# Substitutions in an antibody Fv against SdhE

The target is the FAD assembly factor SdhE from Gammaproteobacteria.

Target sequence: MTAKGKLVTLGKTLWRCRRGARELDALLHPYVKAYYEEFSVAQRVTLNQLLACPDPDLLDWFLNRTQPESPSLAVLVNDISQFNRRER

Starting Fv, numbered sequentially along each chain: VH: QVQLPESGPRLVKPSETLSLTCSVSGESVTTGGVSWTWIRQHPGKGLEWIGNIFYLGLARYSPSLKTRLTISIDTSKNQFYLRLNSATAADTAVYYCARQKLSFGKNIPNYQIIDVWGQGTTVTVSS VL: DIVMTQSPLSLPVTPGEPASISCRSSQSLVLSNGNSYLDWYLQKPGQSPQLLIYLASNRASGVPDRFSGSGSGTYFTLKISRVEAEDVGVYYCMQNYATPYTFGQGTKVEIK

Co-folded model of the target and the binder:
């Protein structure tokens, strides 16, 4: 259990990006690899909250069907989506 | 009503830092789903998105300015800032602060729209 | 970066006549939800830009019915069915698909 306020390492966070859905792995892993080390503590906490969400919710968000109720998660989902549209 | 007055020096010498402040009123800079945004307009030319910041998130920068640009936020003063290092004549423009707000009706995910603009402030980088 | 190209760049009009402005993107602006992430702004003389149309075809609050947007993918059109004197200014399309968000060059609409 990663306690709030503790920094989760890049390696551990990348491991948590491995889901069961190839679409999610492809979206999450490159973003975390590119930006995680420059995140503040608050930003890392928000990302880890996203990674704790169920895969069906994540897929709905990234397929542009719905958005998170949490505004901070919604902005983060948008940022990840923007990164992936720009990368591919 | 949300208002976004820009302030800062109107004249900047080449090689110096261009610094602007956006003072947000009518809303907290910590409002969820909002990214606080800088846009500029060059003389006789169009609009250029410079970057934005979410108060819990990373600042995002236009690639053309990324190496010189810092956007920051001060939640206690309800302000956000633009710093552009090593100013040149090409940085002469009207600078706008703006609000990019997440999703309007119809449940439209992954959409932030620029819905409020400041009045703009002219910055001249004179040789 | 996505390049946005507007045509025409200058549009002299007679009041009461229709006007049409086109905007072309260097890549598709459509996401999997079917929406085209293209917005239109008007900057009236001496004013800040204001939103006219969002997601290609939706009028923003308070925008008159004479303004309409259409198109999808890479080609978009803003139409004014009957130009009024208050419609003068510079019209910009903007892609809201991917950062950096980019604007067209602007179309200056003026009374001839």

All structures and binding effects here are computed predictions, not laboratory measurements.

## 1. Heavy 110 and light 31

Changing heavy asparagine 110 to isoleucine and light leucine 31 to phenylalanine is predicted to be severely damaging. In CDR-H3, Asn110 hydrogen-bonds to the target's Asn64 and Trp61 backbone, while Leu31 in CDR-L1 rests against target Asn64 and Arg85. The variant cannot be placed reliably, and either substitution could be responsible. The starting Fv remains the working design.

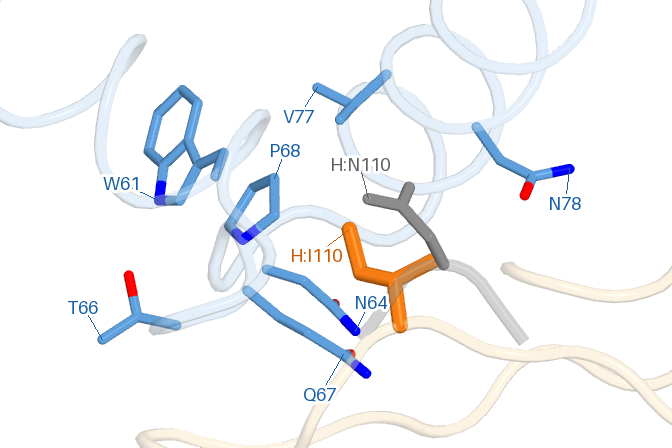
Heavy asparagine 110 to isoleucine near target Trp61 and Asn64, with the old side chain gray, the new orange and target residues blue. Here and below, any dashes link polar atoms that lie close in one sampled model; the text goes by what most predictions agree on, which may be fewer bonds.

## 2. Heavy 102

Heavy leucine 102 to glycine greatly underperforms in silico. This CDR-H3 leucine lies against Ala74 on a target helix. Glycine removes the nonpolar contact and may loosen the loop, which could explain why no dependable binding mode emerges.

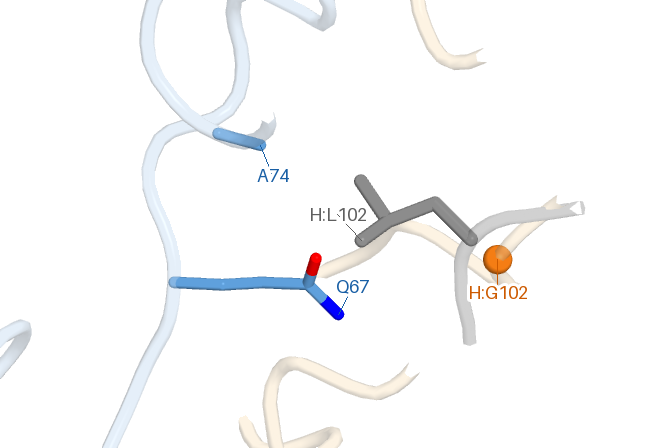
Heavy leucine 102 to glycine, with target Gln67 and Ala74.

## 3. Heavy 35 and 110

Together, heavy serine 35 to aspartate and heavy asparagine 110 to aspartate are predicted to be strongly deleterious. Ser35 in CDR-H1 grazes target Val75, a poor neighbor for a charge, and aspartate at 110 cannot donate hydrogen bonds as asparagine does. Either might account for the uncertain placement.

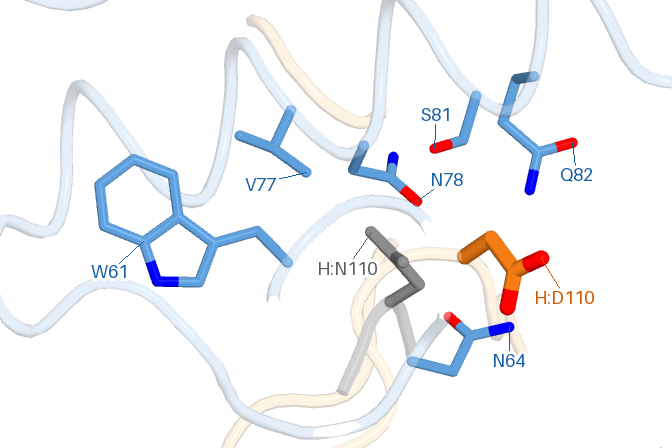
Heavy asparagine 110 to aspartate, with target residues including Trp61 and Asn64.

## 4. Light 98

Light alanine 98 to serine is predicted to be neutral. Both side chains in this CDR-L3 position only brush target Gln82 and Arg85, so the added hydroxyl apparently contributes little. A hydrogen bond appears between the heavy Leu56 backbone and target Gln43, but the working design keeps alanine.

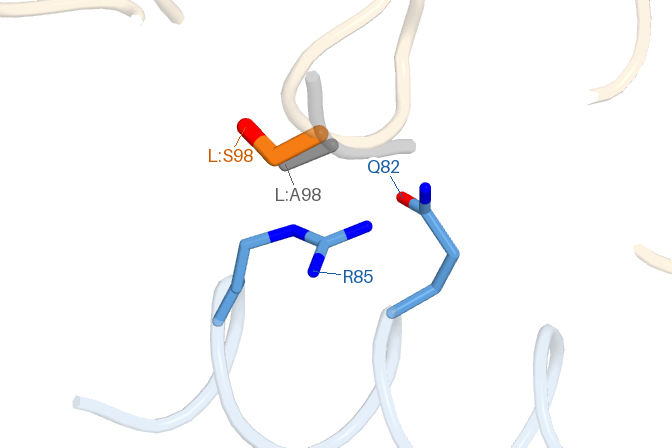
Light alanine 98 to serine, with target Gln82 and Arg85.

## 5. Heavy 60

Heavy arginine 60 to tyrosine is predicted to weaken binding sharply. From CDR-H2, the arginine forms a salt bridge with target Asp79, hydrogen-bonds to Tyr31 and lies against Tyr35. Tyrosine cannot supply the positive charge, a plausible reason that the variant finds no convincing orientation.

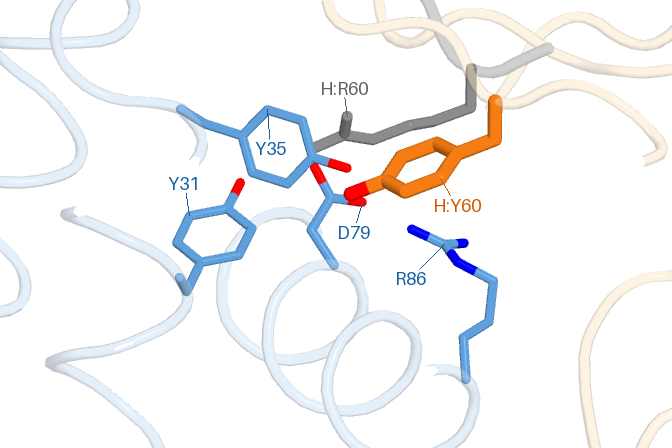
Heavy arginine 60 to tyrosine, with target Tyr31, Tyr35, Asp79 and Arg86.

## 6. Light 31

Light leucine 31 to alanine is predicted to be highly damaging. A methyl group probably cannot reach the surface that leucine covers on target Asn64 and Arg85, and the modelled complex becomes unreliable. Even polar residues can offer useful packing surfaces.

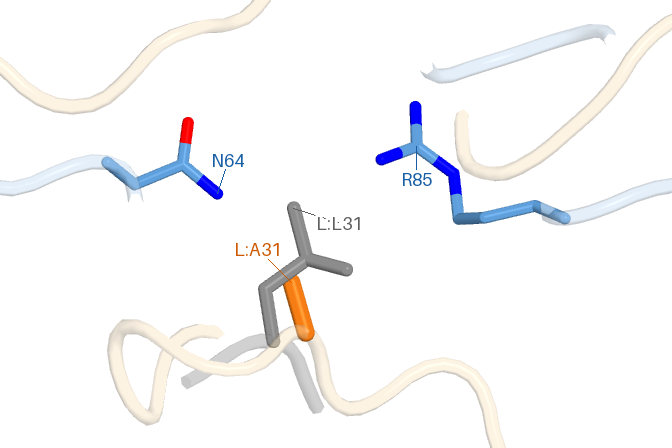
Light leucine 31 to alanine, with target Asn64 and Arg85.

## 7. Heavy 60

With heavy arginine 60 to leucine, the variant underperforms badly in silico and has no well-defined position. Leucine can neither pair with target Asp79 nor hydrogen-bond to Tyr31. Alongside the tyrosine result, this suggests that bulk cannot replace arginine's charge and reach.

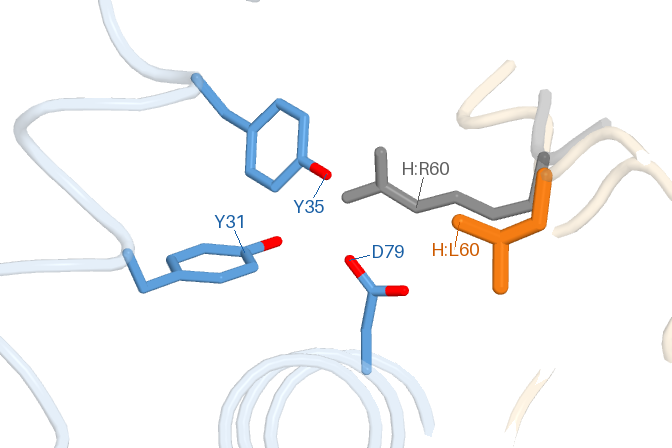
Heavy arginine 60 to leucine, overlaid on the earlier pose, with target Tyr31, Tyr35 and Asp79.

## 8. Heavy 56

Heavy leucine 56 to threonine is predicted to strengthen binding. The CDR-H2 leucine only skims target Ala42, Gln43 and Ser72. Threonine nestles against Ala42, and its backbone hydrogen-bonds to Ser40 and Gln43, so the smaller residue may let the loop approach more closely. Light Asn33 also gains a hydrogen bond to the target's Asn64 backbone. This variant becomes the working design.

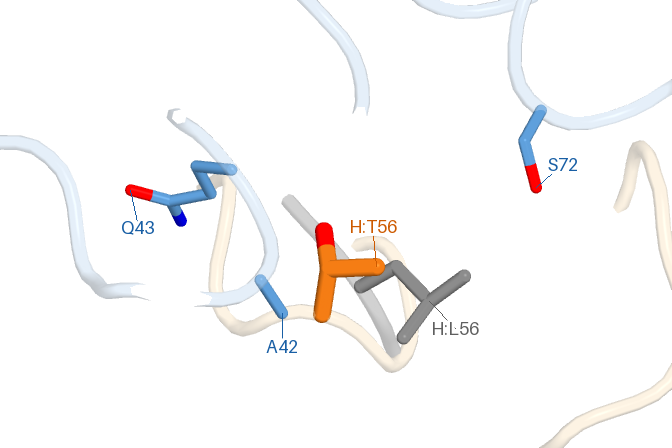
Heavy leucine 56 to threonine, with target Ala42, Gln43 and Ser72.

## 9. Heavy 56 and 58

Combining heavy threonine 56 to aspartate with heavy leucine 58 to isoleucine is predicted to be very deleterious. Aspartate brings a charge to the contact with target Ala42, while isoleucine's branching may disturb Leu58's fit against target Phe39 and Asp79. Without a trustworthy complex, neither can be singled out.

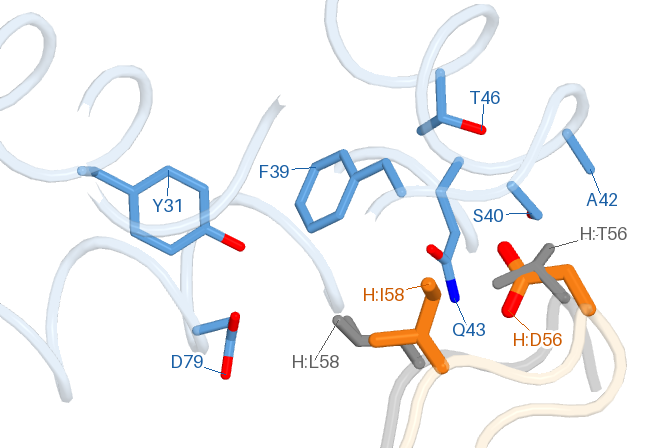
Heavy threonine 56 to aspartate and leucine 58 to isoleucine, overlaid on the earlier pose, with target residues including Phe39, Ala42 and Asp79.

## 10. Heavy 33 and 102

The pairing of heavy glycine 33 to glutamate and heavy leucine 102 to glycine is predicted to weaken binding greatly. Gly33 in CDR-H1 borders nonpolar target Pro71 and Val75, and Leu102 covers Ala74. No reliable arrangement emerges, but removing the leucine did that alone, so glutamate's effect is unknown.

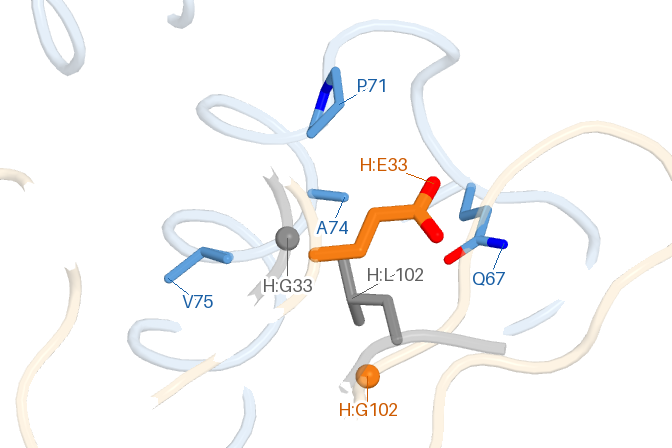
Heavy glycine 33 to glutamate and leucine 102 to glycine, overlaid on the earlier pose, with target Gln67, Pro71, Ala74 and Val75.

## 11. Heavy 60 and 110

A variant carrying heavy arginine 60 to alanine and heavy asparagine 110 to aspartate underperforms by a wide margin in silico. Alanine gives up the salt bridge to target Asp79, and aspartate alters a side chain now hydrogen-bonded to the target's Asn64 and Asn78 backbone. The resulting uncertain placement fits the other arginine replacements, although aspartate may contribute.

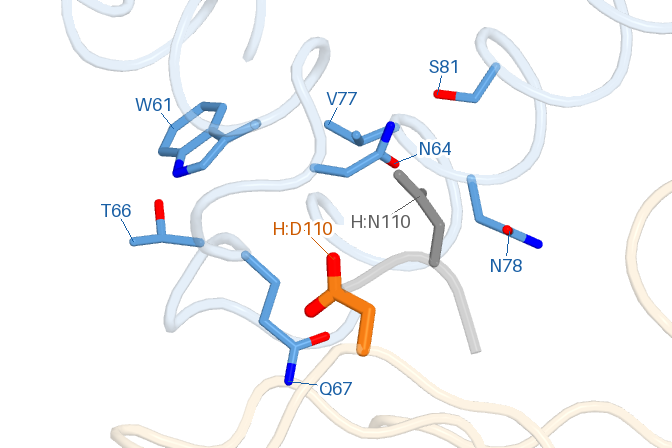
Heavy asparagine 110 to aspartate, overlaid on the earlier pose, with target residues including Asn64 and Asn78.

## 12. Light 97

Light tyrosine 97 to aspartate is predicted to be strongly deleterious. This CDR-L3 position keeps its backbone hydrogen bonds to target Gln82 and Arg85, but trades ring packing against Arg85 for a salt bridge. Heavy Ser103 gains a hydrogen bond to target Gln67, while heavy Pro109 loses its packing with Asn64 and Thr66, and light Leu31 with Asn64. The new polar contacts seem not to repay the lost packing.

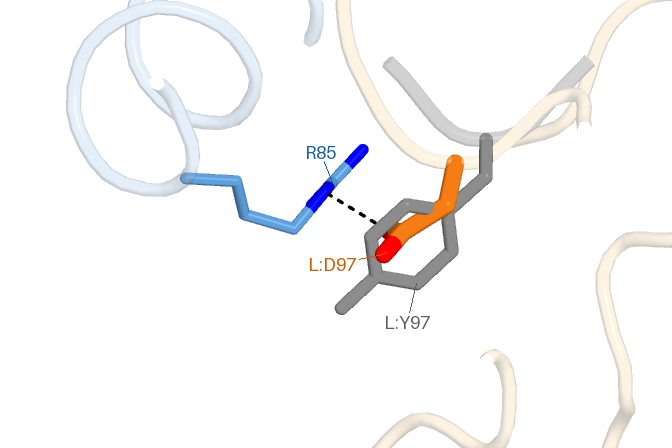
Light tyrosine 97 to aspartate, with target Arg85.

## 13. Heavy 56 and 108

Introducing heavy threonine 56 to glutamate with heavy isoleucine 108 to proline is predicted to be severely damaging. Glutamate may crowd the fit against target Ser40, Ala42 and Gln43. Ile108 only grazes target Gln67, but proline could reshape CDR-H3. The complex is too uncertain to distinguish these explanations.

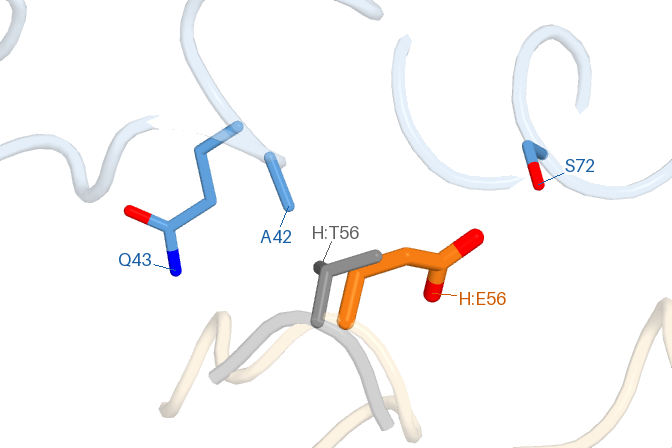
Heavy threonine 56 to glutamate, overlaid on the earlier pose, with target Ala42, Gln43 and Ser72.

## 14. Heavy 100

Heavy glutamine 100 to leucine outperforms the working design in silico and is carried forward. Neither residue makes lasting contact with the target, so the effect is probably indirect, through the shape of CDR-H3. Heavy Ser103 and the Ile108 backbone gain hydrogen bonds to target Gln67, and heavy Gly105 bonds backbone to backbone with target Pro68. Heavy Pro109 withdraws from target Asn64 and Thr66.

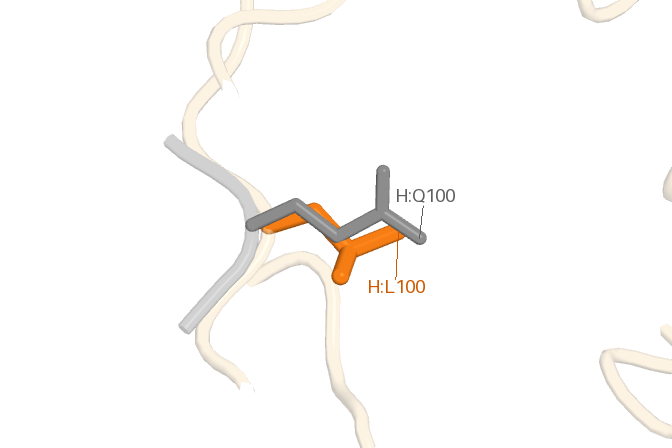
Heavy glutamine 100 to leucine, with no target residue near enough to draw.

## 15. Heavy 33 and 110

Heavy glycine 33 to alanine together with heavy asparagine 110 to leucine is predicted to be beneficial, and both are kept. Alanine turns a glancing contact with target Pro71 into packing. Asn110 by now simply leans on target Gln67, so leucine may sacrifice little while also covering Asn64. Heavy Lys106 comes to rest on target Glu69, and the heavy Asn107 backbone hydrogen-bonds to Thr66, while Gln67 loses its bonds to heavy Ser103, Ile108 and Pro109. Credit cannot be divided between the substitutions.

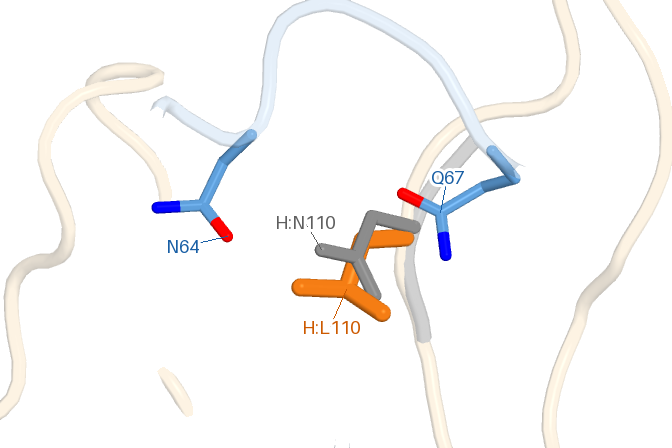
Heavy asparagine 110 to leucine, with target Asn64 and Gln67.

## The final design and what SdhE favors

The best design carries heavy Ala33, Thr56, Leu100 and Leu110. It far outperforms the starting Fv in silico, with a confidently modelled interface.

Final sequence: VH: QVQLPESGPRLVKPSETLSLTCSVSGESVTTGAVSWTWIRQHPGKGLEWIGNIFYTGLARYSPSLKTRLTISIDTSKNQFYLRLNSATAADTAVYYCARLKLSFGKNIPLYQIIDVWGQGTTVTVSS VL: DIVMTQSPLSLPVTPGEPASISCRSSQSLVLSNGNSYLDWYLQKPGQSPQLLIYLASNRASGVPDRFSGSGSGTYFTLKISRVEAEDVGVYYCMQNYATPYTFGQGTKVEIK

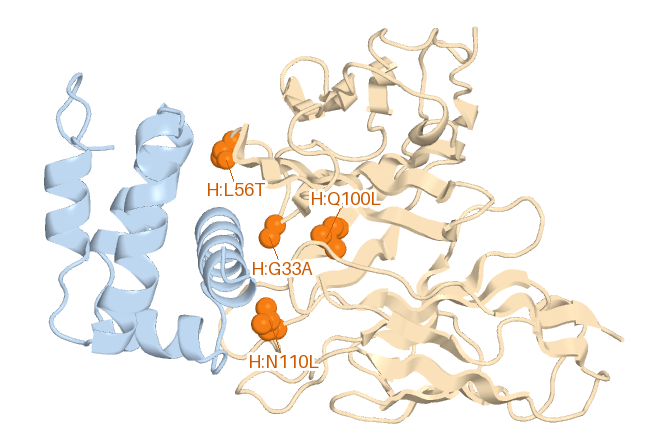
The final complex, with the target pale blue, the binder pale orange and substituted side chains as orange spheres.

The predictions favor a long, positive side chain at heavy 60 for target Asp79, leucine at heavy 102 against Ala74, and leucine at light 31 and tyrosine at light 97 against Arg85. Compact threonine suits heavy 56, where the backbone meets target Ser40 and Gln43. Leucine at heavy 100 appears to help position CDR-H3 along the target's loop. Alanine at heavy 33 and leucine at heavy 110 add packing, but are supported only as a pair.

The predictions disfavor removing Arg60, shortening the packing leucines, or exchanging Tyr97 for a salt bridge. Every variant introducing an acidic residue fares much worse, although only light 97 tests this in isolation. Overall, the models favor close packing and backbone hydrogen bonds around the preserved salt bridge to target Asp79.